Reading the Mycoredoxin Surface: Worked Problems in Antibody Design

A tryptophan in a loop, right beside a cysteine, is the most distinctive feature of this site on Mycoredoxin, a small bacterial redox protein. Around it lie a proline, a tyrosine and a phenylalanine, with acidic and basic side chains close by. The binder is an antibody Fv made of two chains, VH and VL, and residues are numbered sequentially along each chain.

Target, Mycoredoxin: MSEEIIMYGTTWCPDCYRAKSFLKSRGISFKWIDIAVDPAATTEVERINKGNRSVPTIVFPDGSILVEPSNSELEKKLQSGT
Starting binder, VH and VL: VH: QVQLVQSGAEVKKPGASVKVSCKASGYADKDFYITWVRQAPGQGLEWMGWIESFNDKTNYAQRLQGRVTMTTDTSTSTAYMELRSLRSDDTAVYYCARGVGEDDDDDDIFIIPWGQGTLVTVSS VL: DIQMTQSPSSLSASVGDRVTITCRASQSIDEFLNWYQQKPGKAPKLLISAAHYLQSGVPSRFSGSGSGTDFTLTISSLQPDDFATYYCQQIYDEPETFGQGTKLEIK

The tryptophan is target Trp12. In the starting model, VH Tyr33 and VH Arg98 pack against it. VH Phe54 lies over target Ile35, Arg53 and Val55, while VH Lys57 forms salt bridges with target Asp15 and Glu68. On the other chain, VL Phe32 covers target Arg18, Ser21 and Phe22, and VL Asp30 pairs with target Arg26. All structures and outcomes here are computed from modelled interfaces, not measured. Each variant is compared with the running best, which at the outset is the starting binder.

Problem: I hope you don't mind my asking, but is the paired replacement VH Phe54Leu and VL Phe32Val predicted to reduce how well the binder holds onto the target?
Solution: Yes, the predicted hold is reduced, and the running best stays. Both replacements trim an aromatic ring to a smaller aliphatic side chain, one in CDR-H2 and one in CDR-L1. The old rings packed on target Ile35, Arg53 and Val55, and on Arg18, Ser21 and Phe22. Lost packing area is a likely reason, but the variant gives no reliable model, and the two effects cannot be separated.

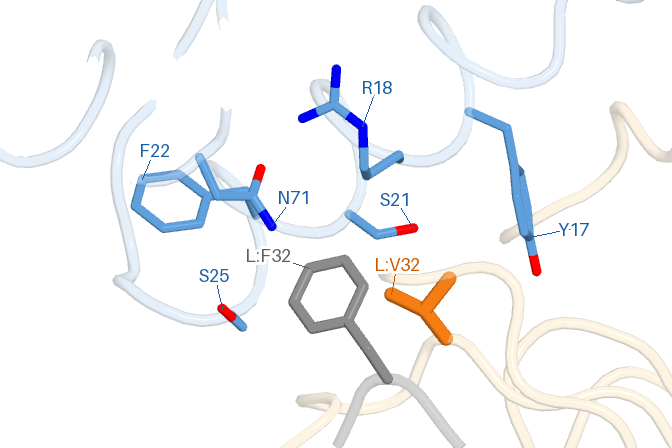
VL Phe32Val beside target Arg18, Ser21 and Phe22, with the old side chain in gray, the new one in orange and the target's residues in blue. Only one of the repeated predictions is pictured each time, with dashes for its possible hydrogen bonds; a bond that most other predictions lack is treated as absent in the text.

Problem: Characterise the predicted effect on binding of VH Ile109Val together with VL Tyr92Leu.
Solution: Unfavourable: predicted binding suffers, and the running best is kept. VH Ile109, in CDR-H3, only grazes target Tyr17. VL Tyr92, in CDR-L3, packs on target Asn71 and also hydrogen-bonds to it through its own backbone. Leucine loses the aromatic ring and its polar hydroxyl, which may matter more than the small trim at VH 109. The new contacts cannot be read with confidence.

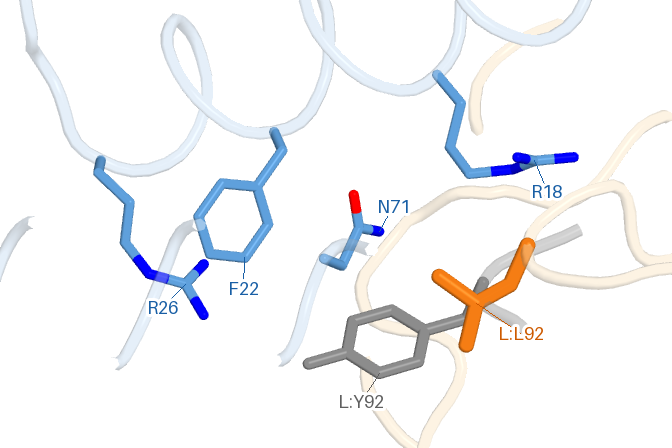
VL Tyr92Leu, shown with target Phe22, Arg26 and Asn71.

Problem: True or false: with VH Asp29Pro, VH Tyr33Leu and VL Ile91Val, the binder is predicted no longer to bind the target as well as the running best.
Solution: True, it is predicted to bind less well, so the running best does not change. Before the replacements, VH Tyr33 in CDR-H1 packs on target Trp12 and Pro14, VL Ile91 in CDR-L3 packs on target Tyr17, and VH Asp29 lightly touches Trp12. No dependable model shows what replaces these contacts, and nothing here tells which of the three replacements does the harm.

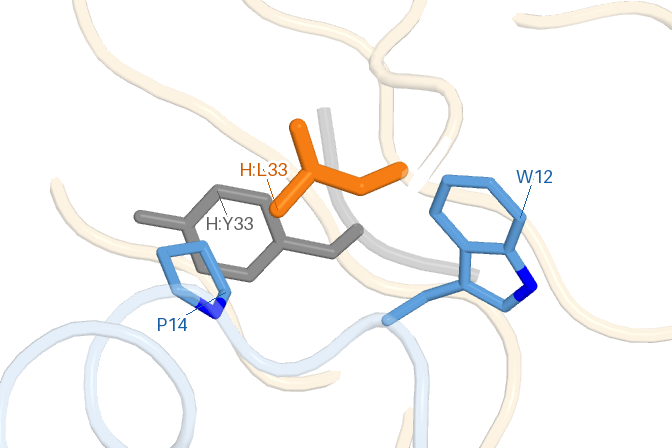
VH Tyr33Leu, shown with target Trp12 and Pro14.

Problem: Is predicted binding to the target preserved in the variant with VH Asp31Thr and VH Asp105Thr?
Solution: Yes, essentially preserved in the prediction, with no gain to carry forward. Neither aspartate, one in CDR-H1 and one in CDR-H3, has a steady target contact. Thr31 merely brushes target Thr10, Thr11 and Ala36, and Thr105 still reaches nothing. Elsewhere VH Asp103 gains packing on target Trp12 while VH Trp50 loses its packing on Asp15. Removing two negative charges that touch nothing plausibly costs little.

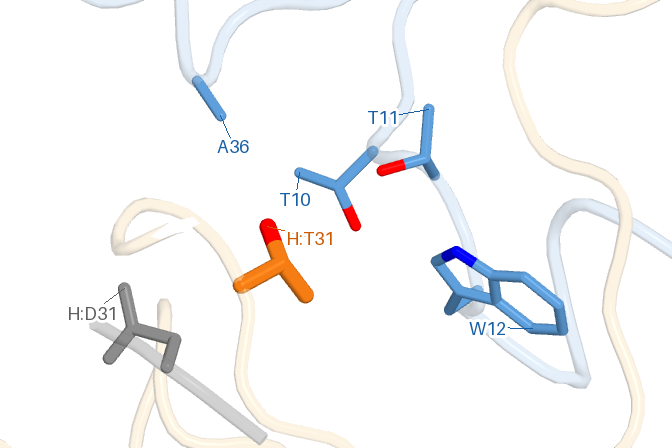
VH Asp31Thr, shown with target Thr10, Thr11 and Ala36.

Problem: Would you expect VH Tyr33Ala to loosen this binder's predicted hold on the target?
Solution: No, the prediction is that it tightens it, and this variant becomes the running best. Ala33 keeps contact with target Pro14 but gives up Trp12. Meanwhile VH Phe54 gains packing on target Thr10 and Ala36, and the VL Asp93 side chain hydrogen-bonds to the backbone of Asn71. Some contacts go, including VL Ile91 on Tyr17. The smaller side chain may let neighbours settle better, an inference from those gains.

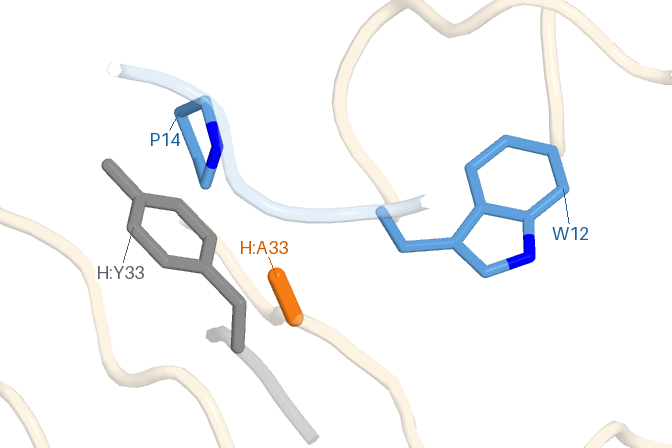
VH Tyr33Ala, shown with target Trp12 and Pro14.

Problem: What happens to predicted binding if we go with VH Phe54Asn?
Solution: Binding is predicted to get weaker, so the alanine variant remains the running best. Phe54, in CDR-H2, packs on target Thr10, Ile35, Ala36 and Arg53; Asn54 packs on Trp12 instead. The neighbouring VH Asn55 also loses its hydrogen bond to the backbone of Arg53, and the salt bridge from VH Glu102 to Lys24 disappears. A small polar side chain is probably a poor substitute for a ring in this largely nonpolar spot.

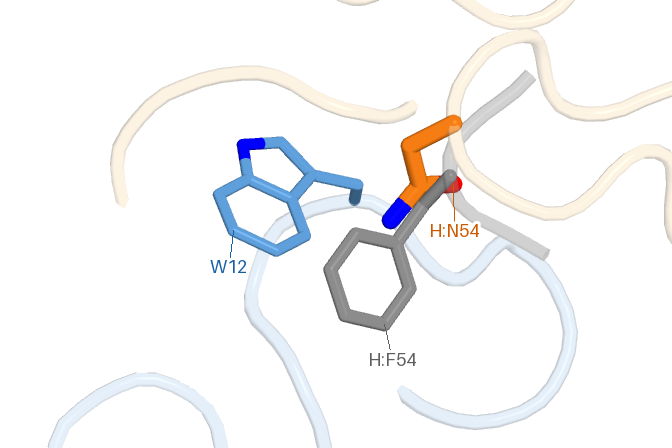
VH Phe54Asn near target Trp12, with the old binder laid onto the new pose.

Problem: I hope you don't mind my asking, but is VH Phe110Tyr predicted to reduce how well the binder holds onto the target?
Solution: No, the predicted hold is essentially unaffected, and the running best stays. Phe110, in CDR-H3, only skims target Trp12, and Tyr110 has no steady target contact. VH Asn55 regains packing on Arg53. With so little contact at stake, adding a hydroxyl plausibly changes little.

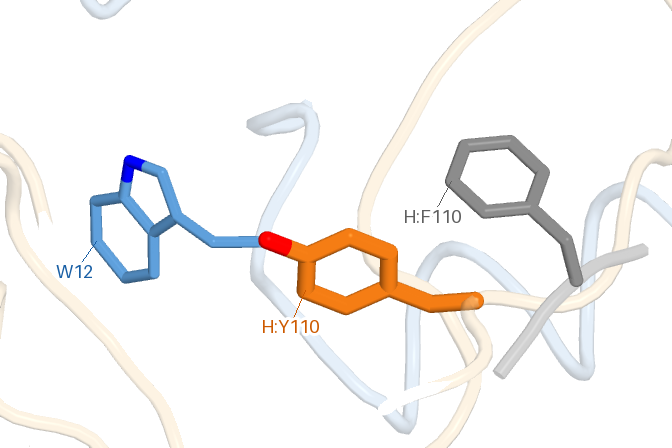
VH Phe110Tyr, shown with target Trp12.

Problem: Characterise the predicted effect on binding of VH Glu52Asp together with VL Asp93Thr.
Solution: Favourable: predicted binding improves, and both replacements enter the running best. This is not obvious from the contacts. VH Asp52, in CDR-H2, still only grazes target Thr10 and Cys13, while VL Thr93, in CDR-L3, loses the hydrogen bonds that Asp93 made to the Asn71 backbone and to Ser72. VL Phe32 regains Arg18 and VL Ile91 regains Tyr17, but other contacts are lost. The contacts do not settle the cause or divide the credit.

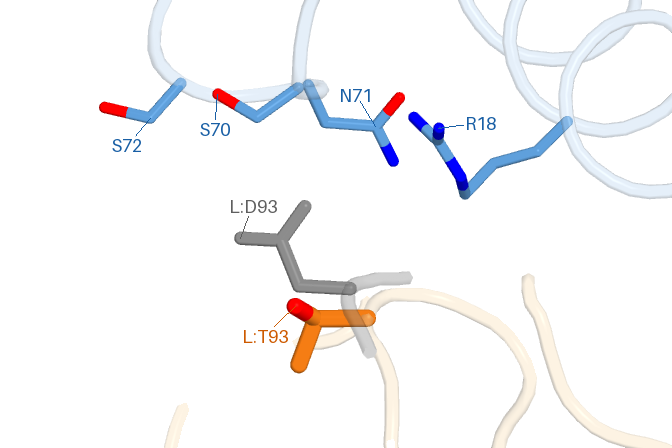
VL Asp93Thr, shown with target Asn71 and Ser72.

Problem: True or false: with VL Glu94Lys, the binder is predicted no longer to bind the target as well as the running best.
Solution: False; it is predicted to bind about as well, though not better, so Glu94 stays for now. In CDR-L3, Glu94 sits near target Asp15, negative beside negative. Lys94 turns that into a salt bridge, but it also lies close to the positive Arg18. The attraction and the repulsion may roughly cancel.

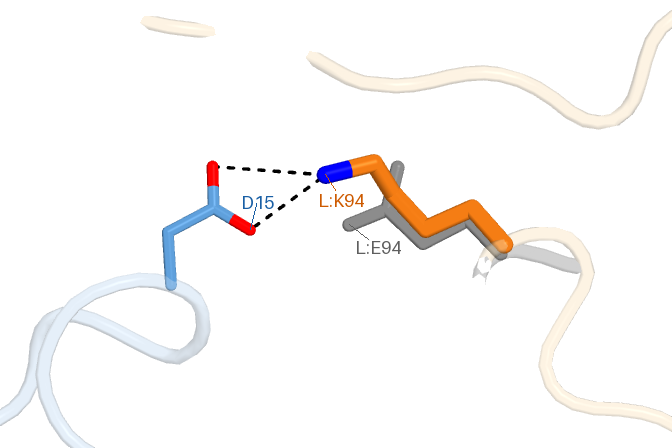
VL Glu94Lys, shown with target Asp15.

Problem: Is predicted binding to the target preserved in the VL Ile91Asp variant?
Solution: No, it is greatly reduced in the prediction, and Ile91 remains in the running best. Asp91 still packs on target Tyr17 and gains a salt bridge and a backbone hydrogen bond to Lys20. Yet the binder shifts on the target: VH Arg98 and VH Asp29 lose their contacts with Trp12, and VH Phe54 loses Ala36. The new charge pairing apparently does not repay those losses.

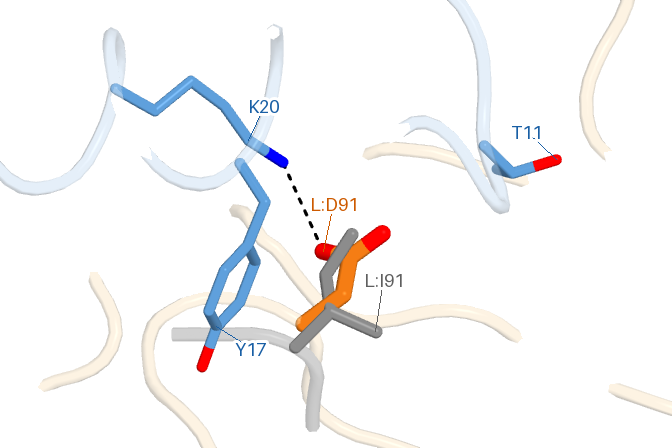
VL Ile91Asp near target Tyr17 and Lys20, with the old binder laid onto the new pose.

Problem: Would you expect VH Phe110Leu to loosen this binder's predicted hold on the target?
Solution: No, the predicted hold is practically unchanged, and Phe110 is kept. In this running best Phe110 packs on target Trp12, and Leu110 does the same. Both side chains are nonpolar, which probably explains why the exchange is tolerated.

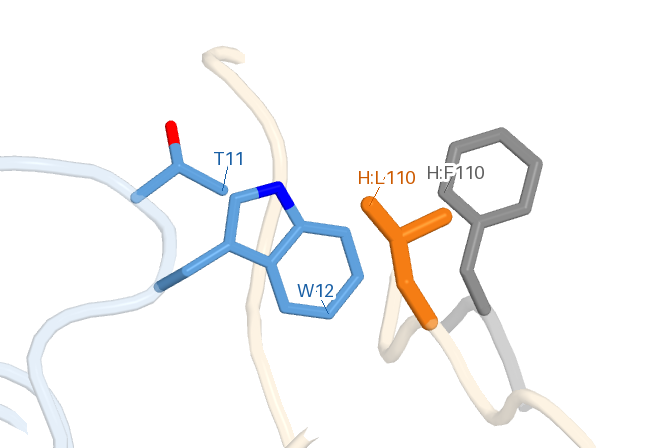
VH Phe110Leu, shown with target Thr11 and Trp12.

Problem: What happens to predicted binding if we go with VH Asp52Thr, VH Asn55Leu and VL Asp30Glu?
Solution: It becomes far weaker in the prediction, and the running best stands. VH Asn55, in CDR-H2, hydrogen-bonds to the backbone of target Arg53, something a leucine side chain cannot do. VL Asp30, in CDR-L1, forms a salt bridge with Arg26; glutamate keeps the charge but is longer. VH Asp52 makes only slight contact. With no trustworthy model of the variant, the blame cannot be divided.

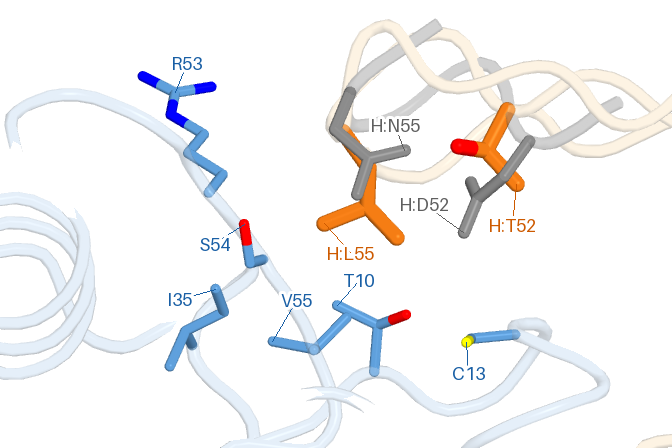
VH Asn55Leu and VH Asp52Thr, shown with target Thr10, Cys13 and Arg53.

Problem: I hope you don't mind my asking, but is the pair VH Asp29Val and VL Phe32Leu predicted to reduce how well the binder holds onto the target?
Solution: Yes, the predicted hold is reduced, and neither replacement is kept. VH Val29, in CDR-H1, loses the hydrogen bond that Asp29 makes to target Trp12. VL Leu32 keeps Ser21 but loses Arg18 and Phe22. Loss of a polar group and of a ring could both contribute; the pair does not say how much each matters.

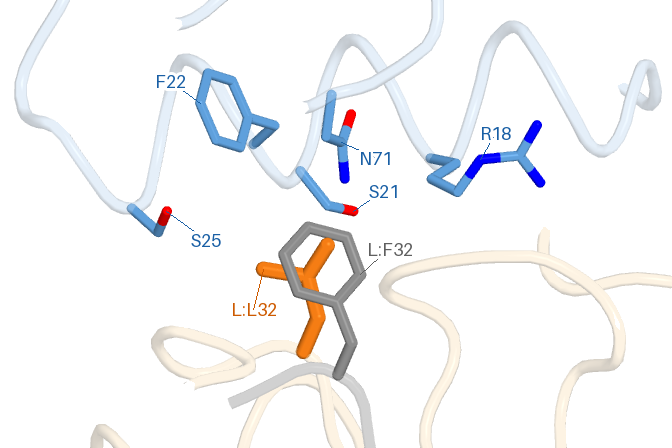
VL Phe32Leu, shown with target Arg18, Ser21 and Phe22.

Problem: Characterise the predicted effect on binding of VL Ile91Asp together with VL Glu96Trp.
Solution: Favourable: predicted binding improves, and both replacements join the running best. Asp91 now barely meets target Tyr17 and Arg18. Trp96, also in CDR-L3, packs on Pro14, where Glu96 had no steady contact, and VH Ala33 touches Pro14 too. Since Asp91 alone was predicted to be harmful, the large aromatic at 96 likely compensates, though Trp96 has not been tried by itself.

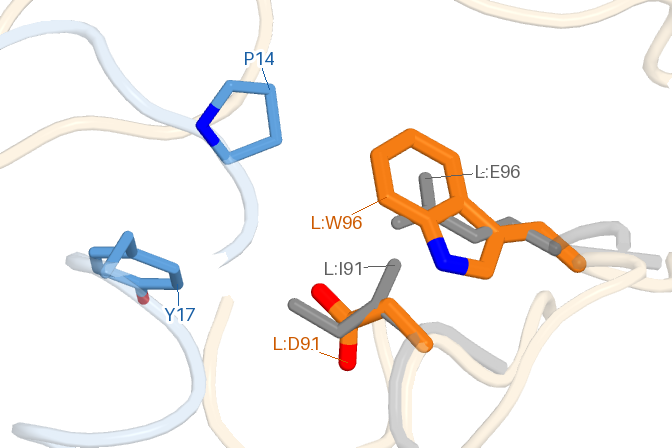
VL Ile91Asp and VL Glu96Trp, shown with target Pro14 and Tyr17.

Problem: True or false: with VL Tyr53Asn, VL Glu94Lys and VL Pro95Glu, the binder is predicted no longer to bind the target as well as the running best.
Solution: False; it is predicted to bind better, and all three replacements are carried forward. Lys94 packs on target Ser70 and its side chain hydrogen-bonds to the backbone of Glu68, despite lying near Arg18. Asn53, in CDR-L2, and Glu95 have no steady target contact. VL Tyr92 gains packing on Phe22. Lys94 may help through its new contacts, but it was neutral alone in an earlier background, so the credit stays shared.

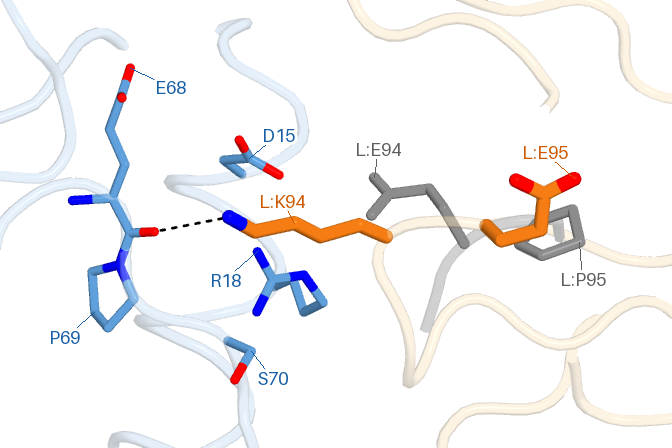
VL Glu94Lys and VL Pro95Glu, shown with target Arg18, Glu68 and Ser70.

Problem: Is predicted binding to the target preserved in the variant with VH Ala33Arg and VL Tyr92His?
Solution: No, it is much reduced in the prediction, and the running best is unchanged. Arg33 packs on target Trp12, Cys13 and Pro14, more than alanine reaches. However, VH Lys57 loses its salt bridge with Asp15 and its hydrogen bond to the Val55 backbone, VH Trp50 loses Pro14, and VL His92 no longer packs on Phe22. Extra packing at 33 apparently cannot offset these losses, whichever replacement causes them.

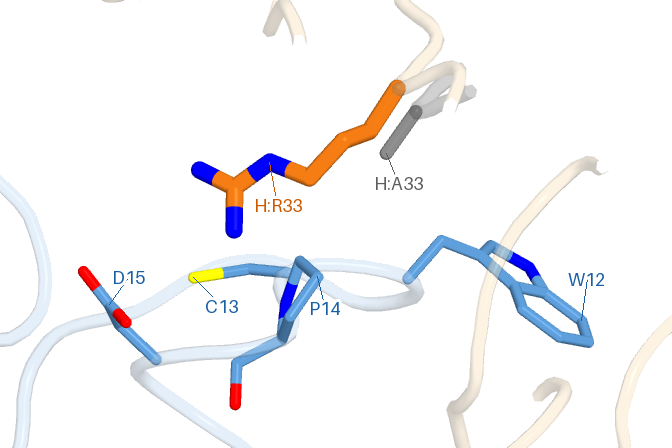
VH Ala33Arg, shown with target Trp12, Cys13 and Pro14.

The overall best is therefore the variant that added VL Asn53, Lys94 and Glu95, and it is predicted to be far better than the starting binder.

Final binder, VH and VL: VH: QVQLVQSGAEVKKPGASVKVSCKASGYADKDFAITWVRQAPGQGLEWMGWIDSFNDKTNYAQRLQGRVTMTTDTSTSTAYMELRSLRSDDTAVYYCARGVGEDDDDDDIFIIPWGQGTLVTVSS VL: DIQMTQSPSSLSASVGDRVTITCRASQSIDEFLNWYQQKPGKAPKLLISAAHNLQSGVPSRFSGSGSGTDFTLTISSLQPDDFATYYCQQDYTKEWTFGQGTKLEIK

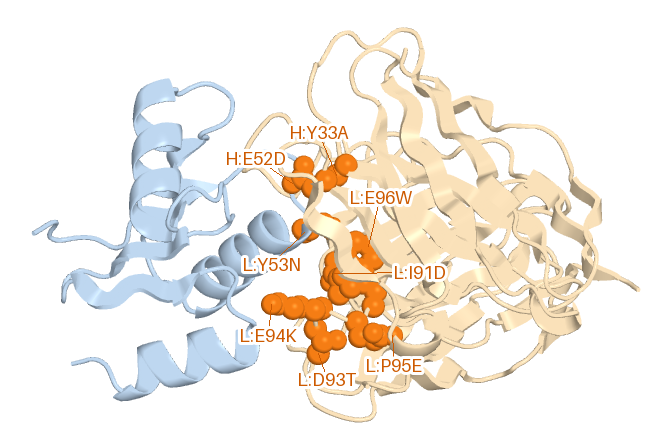
The whole final complex, with the target in pale blue, the binder in pale orange and the side chains that differ from the start as orange spheres.

What does this target want from a binder? Around target Trp12 and Pro14, the predictions favor a small side chain at VH 33: alanine improves on tyrosine, while leucine and arginine appear only in losing combinations. VH 54 favors phenylalanine over the nonpolar patch by Thr10, Ile35 and Ala36; asparagine alone is worse there, and leucine fails in a pair. VL 32 also appears to want phenylalanine, against Arg18, Ser21 and Phe22, although valine and leucine were each tried with a partner. VL Tyr92 looks worth keeping for Asn71 and Phe22, with the same caution.

Polar and charged contacts matter too. VH Asn55 to the Arg53 backbone and VL Asp30 to Arg26 seem worth preserving, though they were disturbed only together. VH Lys57, which pairs with Asp15 and Glu68, was never replaced, so its importance is inferred from its contacts. At VL 94, lysine is at least tolerated. VL 96 favors tryptophan against Pro14 when VL 91 is aspartate; avoid that aspartate without it. VH 110 is forgiving, accepting phenylalanine, tyrosine or leucine. Above all, the predictions caution against judging a replacement by its own new contacts alone, because a gain at one position can accompany larger losses elsewhere.